Editing an antibody against L-rhamnose mutarotase

The surface that this antibody covered on L-rhamnose mutarotase centered on a proline-rich loop, with helices to one side and beta strands to the other. All structures and outcomes reported here were computed with a structural model and remain plausible but untested predictions.

Target sequence: MIRKAFVMQVNPDAHEEYQRRHNHIWPELEAVLKAHGAHHYAIYLDKERHLLFATVEIESEARWEAVASTEVCQRWWKYMREVMPSNPDNSPLSAELKEVFYLA

Starting antibody variable domains: VH: EVKLVESGGGLVKPGGSLKLSCAASGFTISSYDMSWVRQTPEKRLEWVVSIFKNGVIDYLDSVKGRFTVSRDNARNILYLQMTSLRSEDTAMYFCARESKDKYITYYYMDVWGAGTSVTVSS VL: DVLMTQTPLSLPVSLGDQASISCRSSQTIPEFLGYYPFDWFLQKPGQSPKLLIYKGSSRFSGVPDRFSGSGSGTDFTLKISRVEAEDLGVYYCFQSYYVPRTFGGGTKLEIK

Antibody residues are marked HC for heavy chain or LC for light chain and are numbered sequentially along each chain; unmarked residues belong to the target. Each mutant was made from and compared with the parent sequence, meaning the best design up to that point. Edits were carried forward only where stated.

The first mutant had leucine in place of LC Ser96, a CDR-L3 residue that grazed the target's Pro88. The edit was predicted to diminish binding. Leucine made no better contact with Pro88, and although LC backbone bonds to Gln9 appeared, HC Asn54 and HC Val56 lost contacts with Asp89. The added bulk may have shifted the antibody's seating.

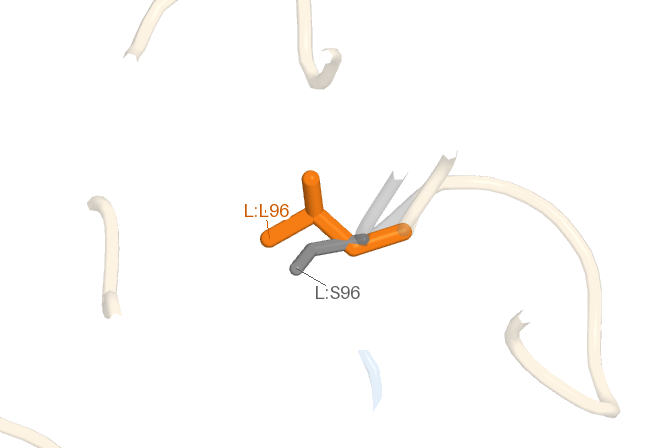
Leucine (orange) in place of LC Ser96 (gray), with no target residue (blue in other close-ups) near enough to draw. Each close-up shows one of several predicted models, with close polar atoms joined by dashes; some don't hold up in repeat predictions, and the text doesn't count them.

Proline in place of HC Tyr103 came with valine in place of LC Leu33. The tyrosine had rested on Ala95 and shared a backbone hydrogen bond with Glu96, while the leucine skimmed Val7, Leu51 and Ala95. The predicted effect was negative. Proline kept the bond and leaned on Glu96, but neither new residue reached Ala95, a possible cause of the decline.

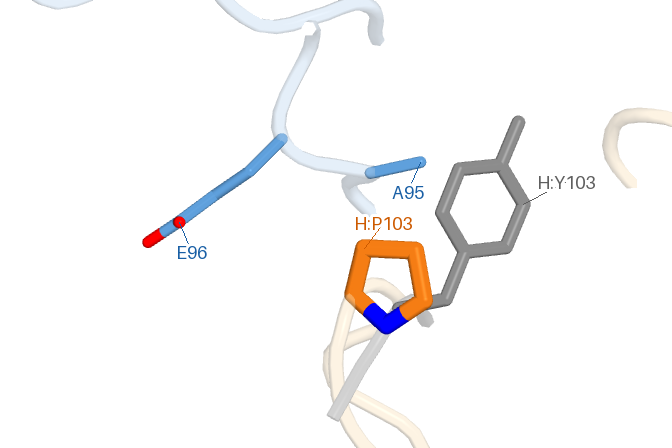
Proline in place of HC Tyr103, beside Ala95 and Glu96.

Serine was tried in place of HC Thr105, which hydrogen-bonded from CDR-H3 to Asn87, Pro92 and Ser94. This was predicted to boost binding, and the mutant became the parent sequence. Serine gave up the Pro92 bond but added bonds to the side chains of Asn87 and Ser94. Its hydroxyl may have oriented more freely without a neighboring methyl group.

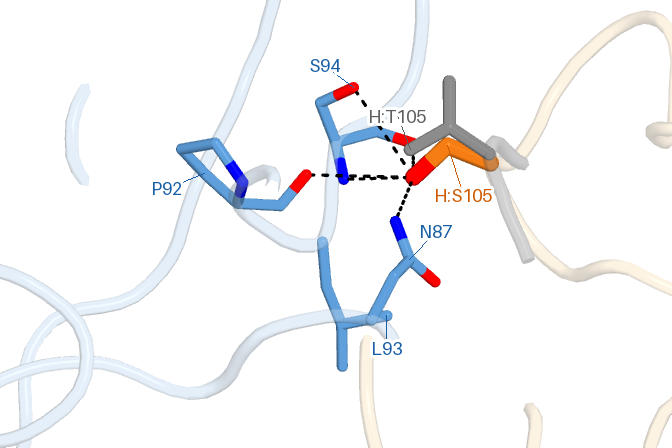
Serine in place of HC Thr105, among Asn87, Pro92, Leu93 and Ser94.

Lysine in place of LC Glu31 reversed a charge in light contact with Gln9. The edit was computed to be unfavorable. Lysine touched Gln9 just as faintly, and adjacent LC Phe32 lost its packing against Ala95, suggesting an indirect effect on CDR-L1.

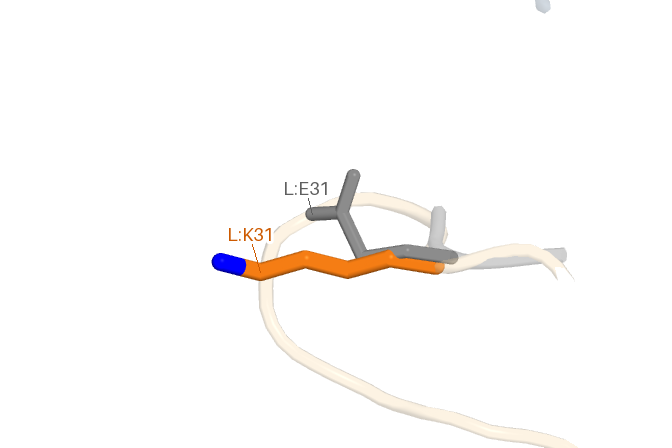
Lysine in place of LC Glu31, with no target residue in range.

The next mutant combined histidine in place of HC Asp33 with valine in place of LC Pro30; neither old residue had a steady target contact. The pair was predicted to stabilize the complex and was kept. Valine settled against Pro85, histidine brushed Asp89, and the LC Leu33 backbone bonded to Gln9, though CDR-H3 lost contacts, including the HC Ser105 side-chain bond to Asn87. New hydrophobic packing or removal of a negative charge near Asp89 could have contributed, but the edits were never separated.

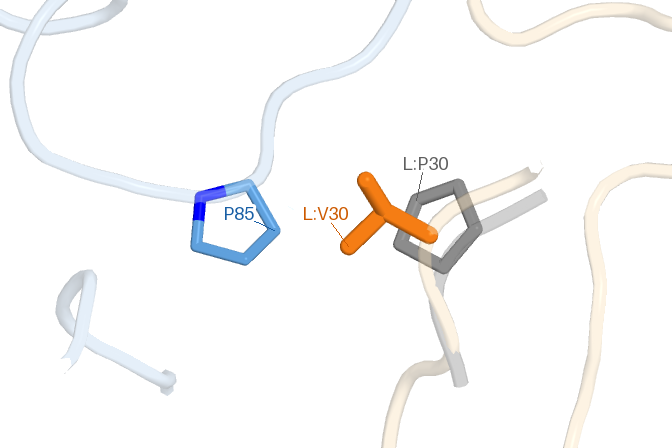
Valine in place of LC Pro30, beside Pro85.

Leucine went in place of LC Phe38, which had no lasting contact with the target. Predicted binding was essentially unchanged. Leucine also stayed clear of the target, which probably explained the tolerance.

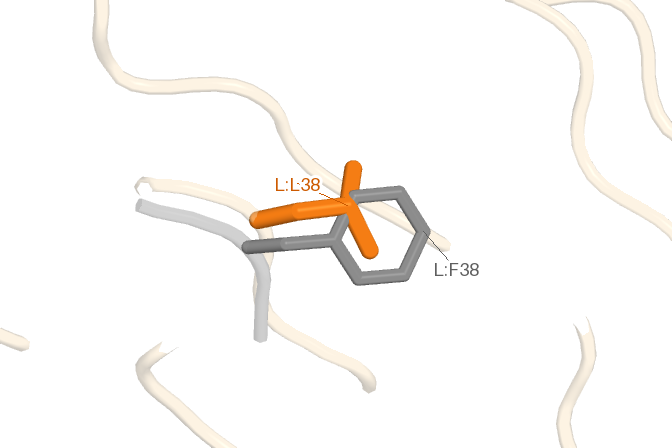
Leucine in place of LC Phe38, with no target residue in range.

Threonine in place of HC Ser105 restored the original residue at a site bonded to Asn87, Pro92 and Ser94. The predicted effect was neutral, so serine stayed. Both residues now made the same hydrogen bonds, suggesting that serine's earlier advantage depended on the surrounding sequence.

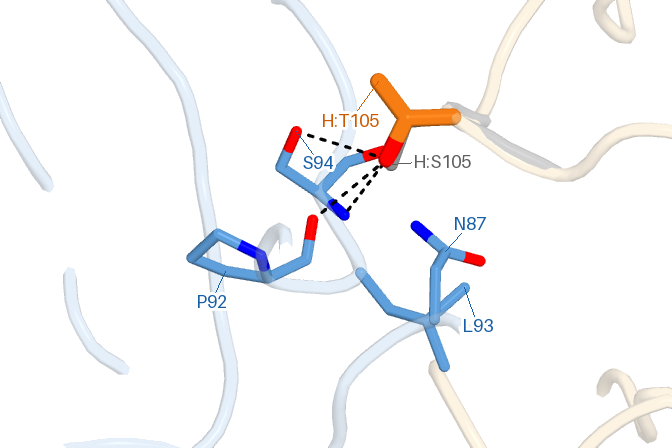
Threonine in place of HC Ser105, among Asn87, Pro92, Leu93 and Ser94.

Glutamine in place of HC Ser105, within that same network, was paired with asparagine in place of HC Lys53, which had no steady partner. Together they were predicted to diminish binding sharply. Asparagine merely grazed Ser69. Glutamine kept the backbone's bonds and reached Ser91, but lost those the hydroxyl had made to Pro92 and Ser94. It was probably too long for the site, although the other edit could have shared the blame.

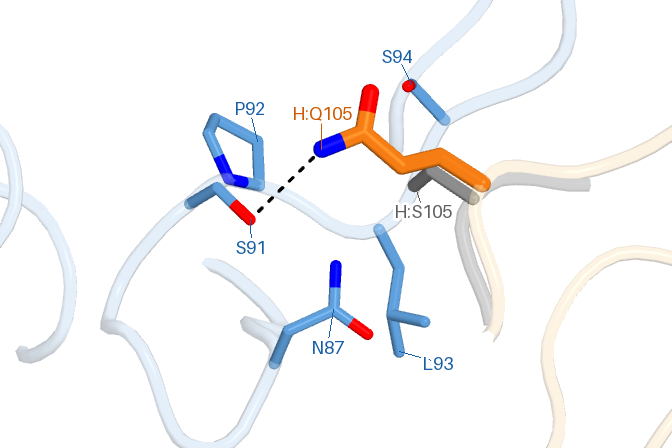
Glutamine in place of HC Ser105, with Asn87 and Ser91 through Ser94.

Arginine in place of HC His33 accompanied methionine in place of HC Phe52. Histidine had lightly touched Asp89, while the phenyl ring lay against Pro88 and Asp89. The result was computed to be highly unfavorable. Arginine formed a salt bridge with Asp89, but methionine hardly met the target, and HC Asn54 lost its hold on Ala68, Gln74 and Asp89. A new charge pair apparently could not compensate for a loosened CDR-H2.

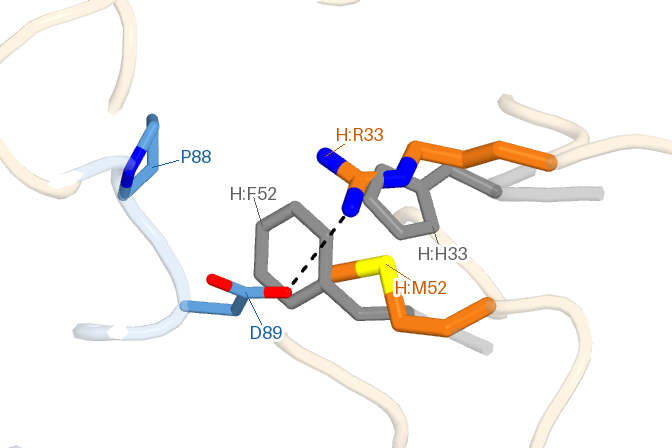
Methionine in place of HC Phe52 and arginine in place of HC His33, near Pro88 and Asp89.

Another mutant carried histidine in place of HC Asn54 and lysine in place of LC Ser96. The asparagine had packed against Ala68 and Asp89 and hydrogen-bonded to Gln74 and Asp89; the serine only skimmed Pro88. These edits were expected to hurt binding. Histidine lost the backbone bond to Gln74, lysine gained nothing, and packing elsewhere on Pro85, Pro88 and Asp89 thinned. Either larger side chain might have disturbed the fit.

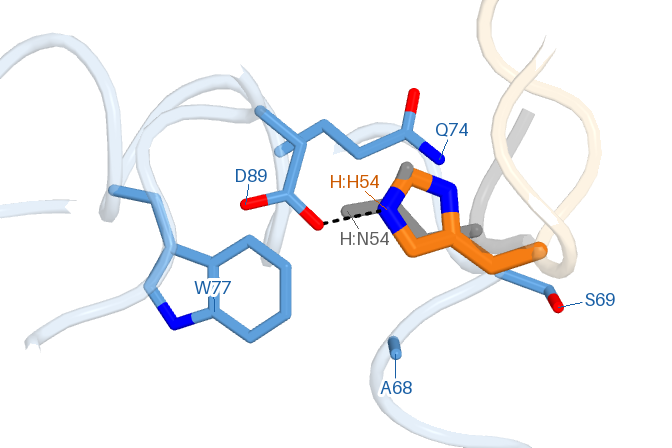
Histidine in place of HC Asn54, with Ala68, Ser69, Gln74, Trp77 and Asp89.

Asparagine was put in place of HC Asp58, a CDR-H2 residue at the fringe of Pro88. The predicted effect was positive, and the edit joined the parent sequence. Asparagine made only glancing contact with Pro88 and Asp89. Because it has nearly aspartate's shape without the charge, it probably eased repulsion from Asp89.

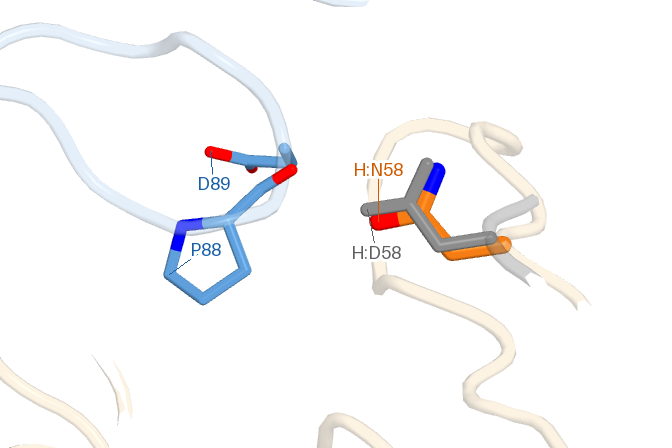
Asparagine in place of HC Asp58, near Pro88 and Asp89.

Glycine in place of HC Tyr103 removed a ring that rested on Ala95. The edit was predicted to destabilize the complex. The backbone bond to Glu96 returned, but the ring's packing was gone. As with proline here, that bond seemed a poor substitute for the side chain, and glycine may also have made the loop floppier.

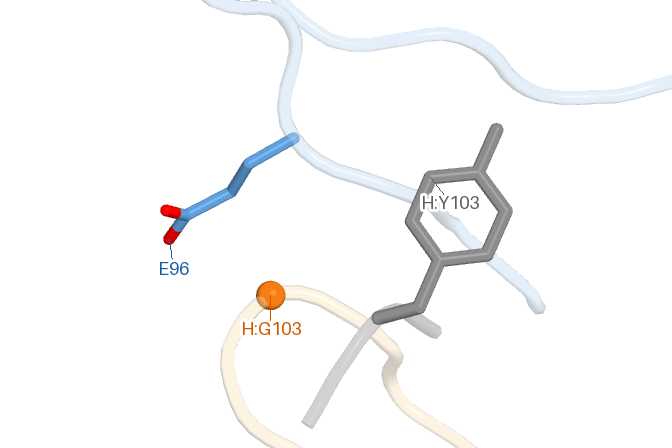
Glycine in place of HC Tyr103 beside Glu96, with the old antibody overlaid on the new pose.

Tryptophan in place of HC Ile104 was combined with glycine in place of LC Phe32. Isoleucine had brushed Ser94 and Ala95, whereas phenylalanine nestled among Met8, Gln9, Leu93 and Ser94. The combination was computed to be unfavorable. Tryptophan gained packing on Ala95, but glycine scarcely reached Gln9 and Leu93, so the vacated patch likely cost more than the new contact returned.

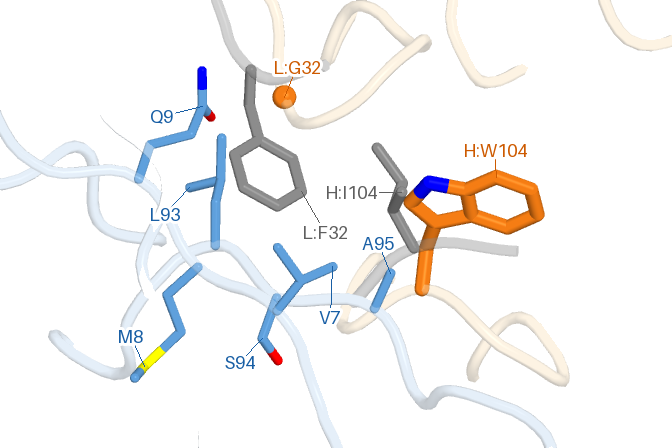
Glycine in place of LC Phe32 and tryptophan in place of HC Ile104, with Val7 through Gln9 and Leu93 through Ala95.

Isoleucine in place of LC Phe32 changed only the residue covering that patch. It was predicted to diminish binding greatly. Isoleucine lay against Pro85 and Leu93, abandoning Met8, Gln9 and Ser94, while LC Val30 came off Pro85. Hydrophobicity alone seemed insufficient where a flat ring had fitted.

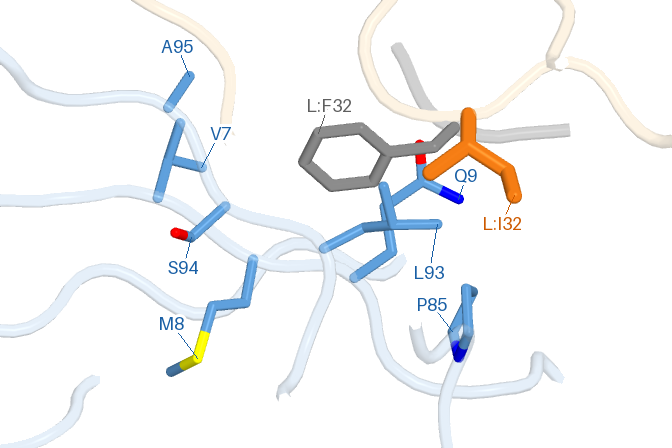
Isoleucine in place of LC Phe32, with Val7 through Gln9, Pro85 and Leu93 through Ala95.

Arginine went in place of LC Tyr97, which leaned on Pro85 and bonded through its backbone to Arg81. The predicted effect was negative. Both contacts vanished, and the new positive charge sat close to Arg81, so repulsion probably compounded the lost packing.

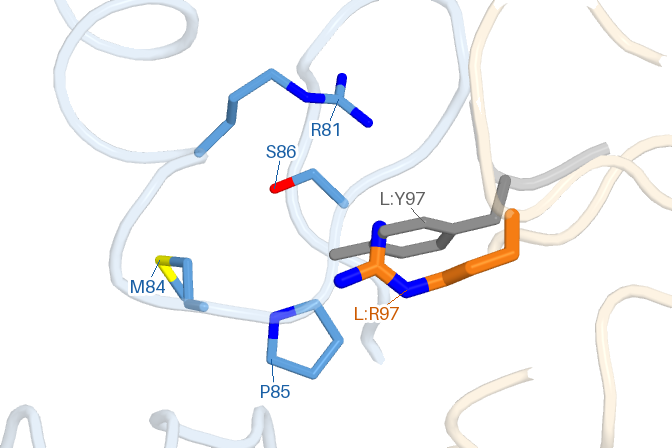
Arginine in place of LC Tyr97, near Arg81, Met84, Pro85 and Ser86.

Aspartate in place of HC Ser105 came with tyrosine in place of LC Phe32, altering both the bonding to Asn87, Pro92 and Ser94 and the ring between Met8 and Leu93. The pair was predicted to destabilize the complex severely. Tyrosine kept the ring's packing and added hydrogen bonds to the target backbone, while aspartate lost serine's hydroxyl bonds. Burying a charge or an extra polar group may have been costly, but neither edit was tested alone.

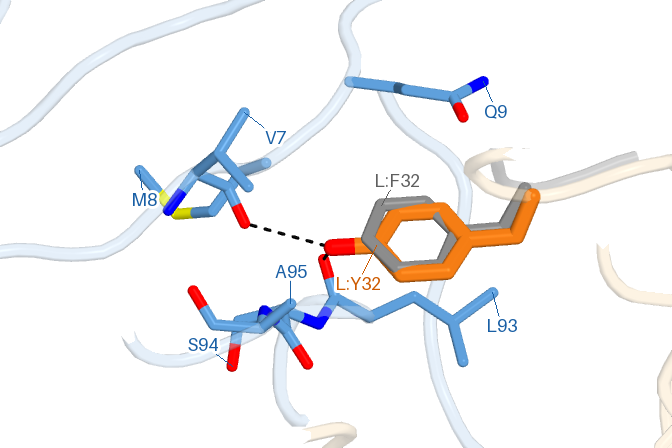
Tyrosine in place of LC Phe32, with Val7 through Gln9 and Leu93 through Ala95.

Glutamine was tried in place of LC Tyr98, which lacked a steady target contact. It was expected to make little difference. Glutamine found no partner either, and a new bond from HC Asn58 to the Pro88 backbone may have offset packing lost on Pro85 and Ala95.

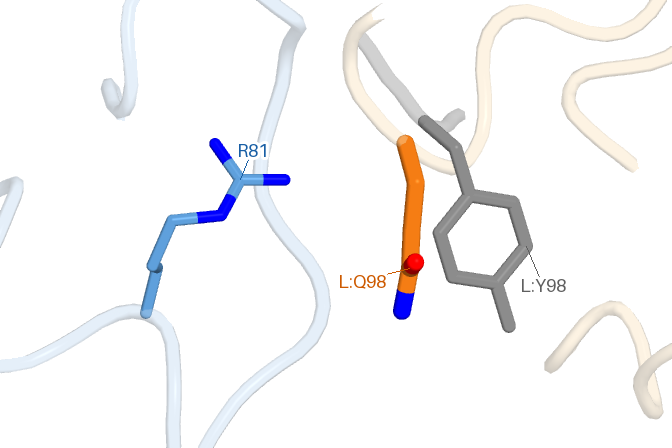
Glutamine in place of LC Tyr98, near Arg81.

Isoleucine in place of HC Tyr106 replaced a ring lying against Leu93. Computed binding stayed about level, and tyrosine was retained. Isoleucine only grazed Leu93, and LC backbone bonds to Gln9 and Arg81 disappeared, so the contacts did not readily explain the tolerance.

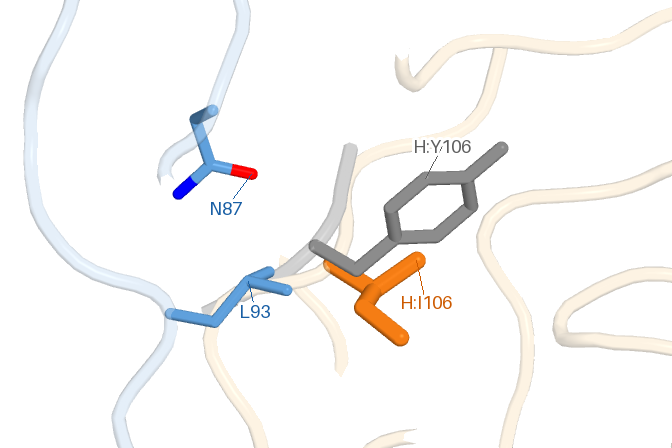
Isoleucine in place of HC Tyr106, near Asn87 and Leu93.

The best design carried histidine in place of HC Asp33, asparagine in place of HC Asp58, serine in place of HC Thr105 and valine in place of LC Pro30. Together these edits were predicted to boost binding greatly over the start, and the interface was modelled with confidence.

Final sequence: VH: EVKLVESGGGLVKPGGSLKLSCAASGFTISSYHMSWVRQTPEKRLEWVVSIFKNGVINYLDSVKGRFTVSRDNARNILYLQMTSLRSEDTAMYFCARESKDKYISYYYMDVWGAGTSVTVSS VL: DVLMTQTPLSLPVSLGDQASISCRSSQTIVEFLGYYPFDWFLQKPGQSPKLLIYKGSSRFSGVPDRFSGSGSGTDFTLKISRVEAEDLGVYYCFQSYYVPRTFGGGTKLEIK

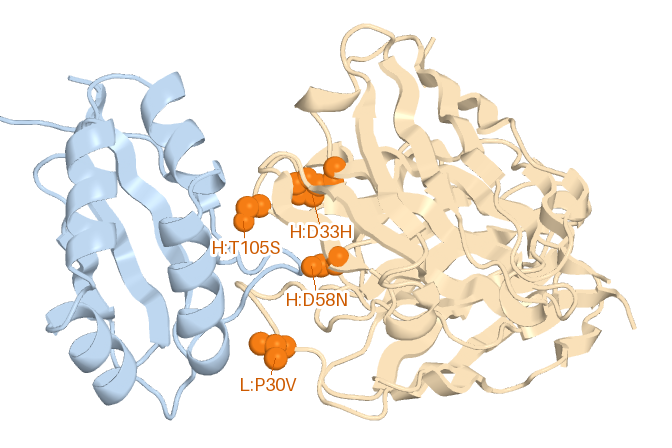
The final complex, with the target pale blue, the antibody pale orange and the changed side chains as orange spheres.

Overall, the predictions favored aromatic packing around a small hydrogen-bonding center. They preferred phenylalanine at LC 32 against Met8, Gln9, Leu93 and Ser94, and tyrosines at LC 97 and HC 103 against Pro85 and Ala95, respectively. HC 105 was best served by a short hydroxyl side chain, serine or threonine, and HC 58 by a neutral amide near Asp89. Evidence from paired edits also supported phenylalanine at HC 52, asparagine at HC 54, histidine at HC 33 and valine at LC 30. The predictions argued against acidic residues facing Asp89, positive charge beside Arg81 or at LC 31, bulk at LC 96, and probably long or charged side chains at HC 105. A new salt bridge or hydrogen bond was no guarantee of better predicted binding when established contacts were lost along the way.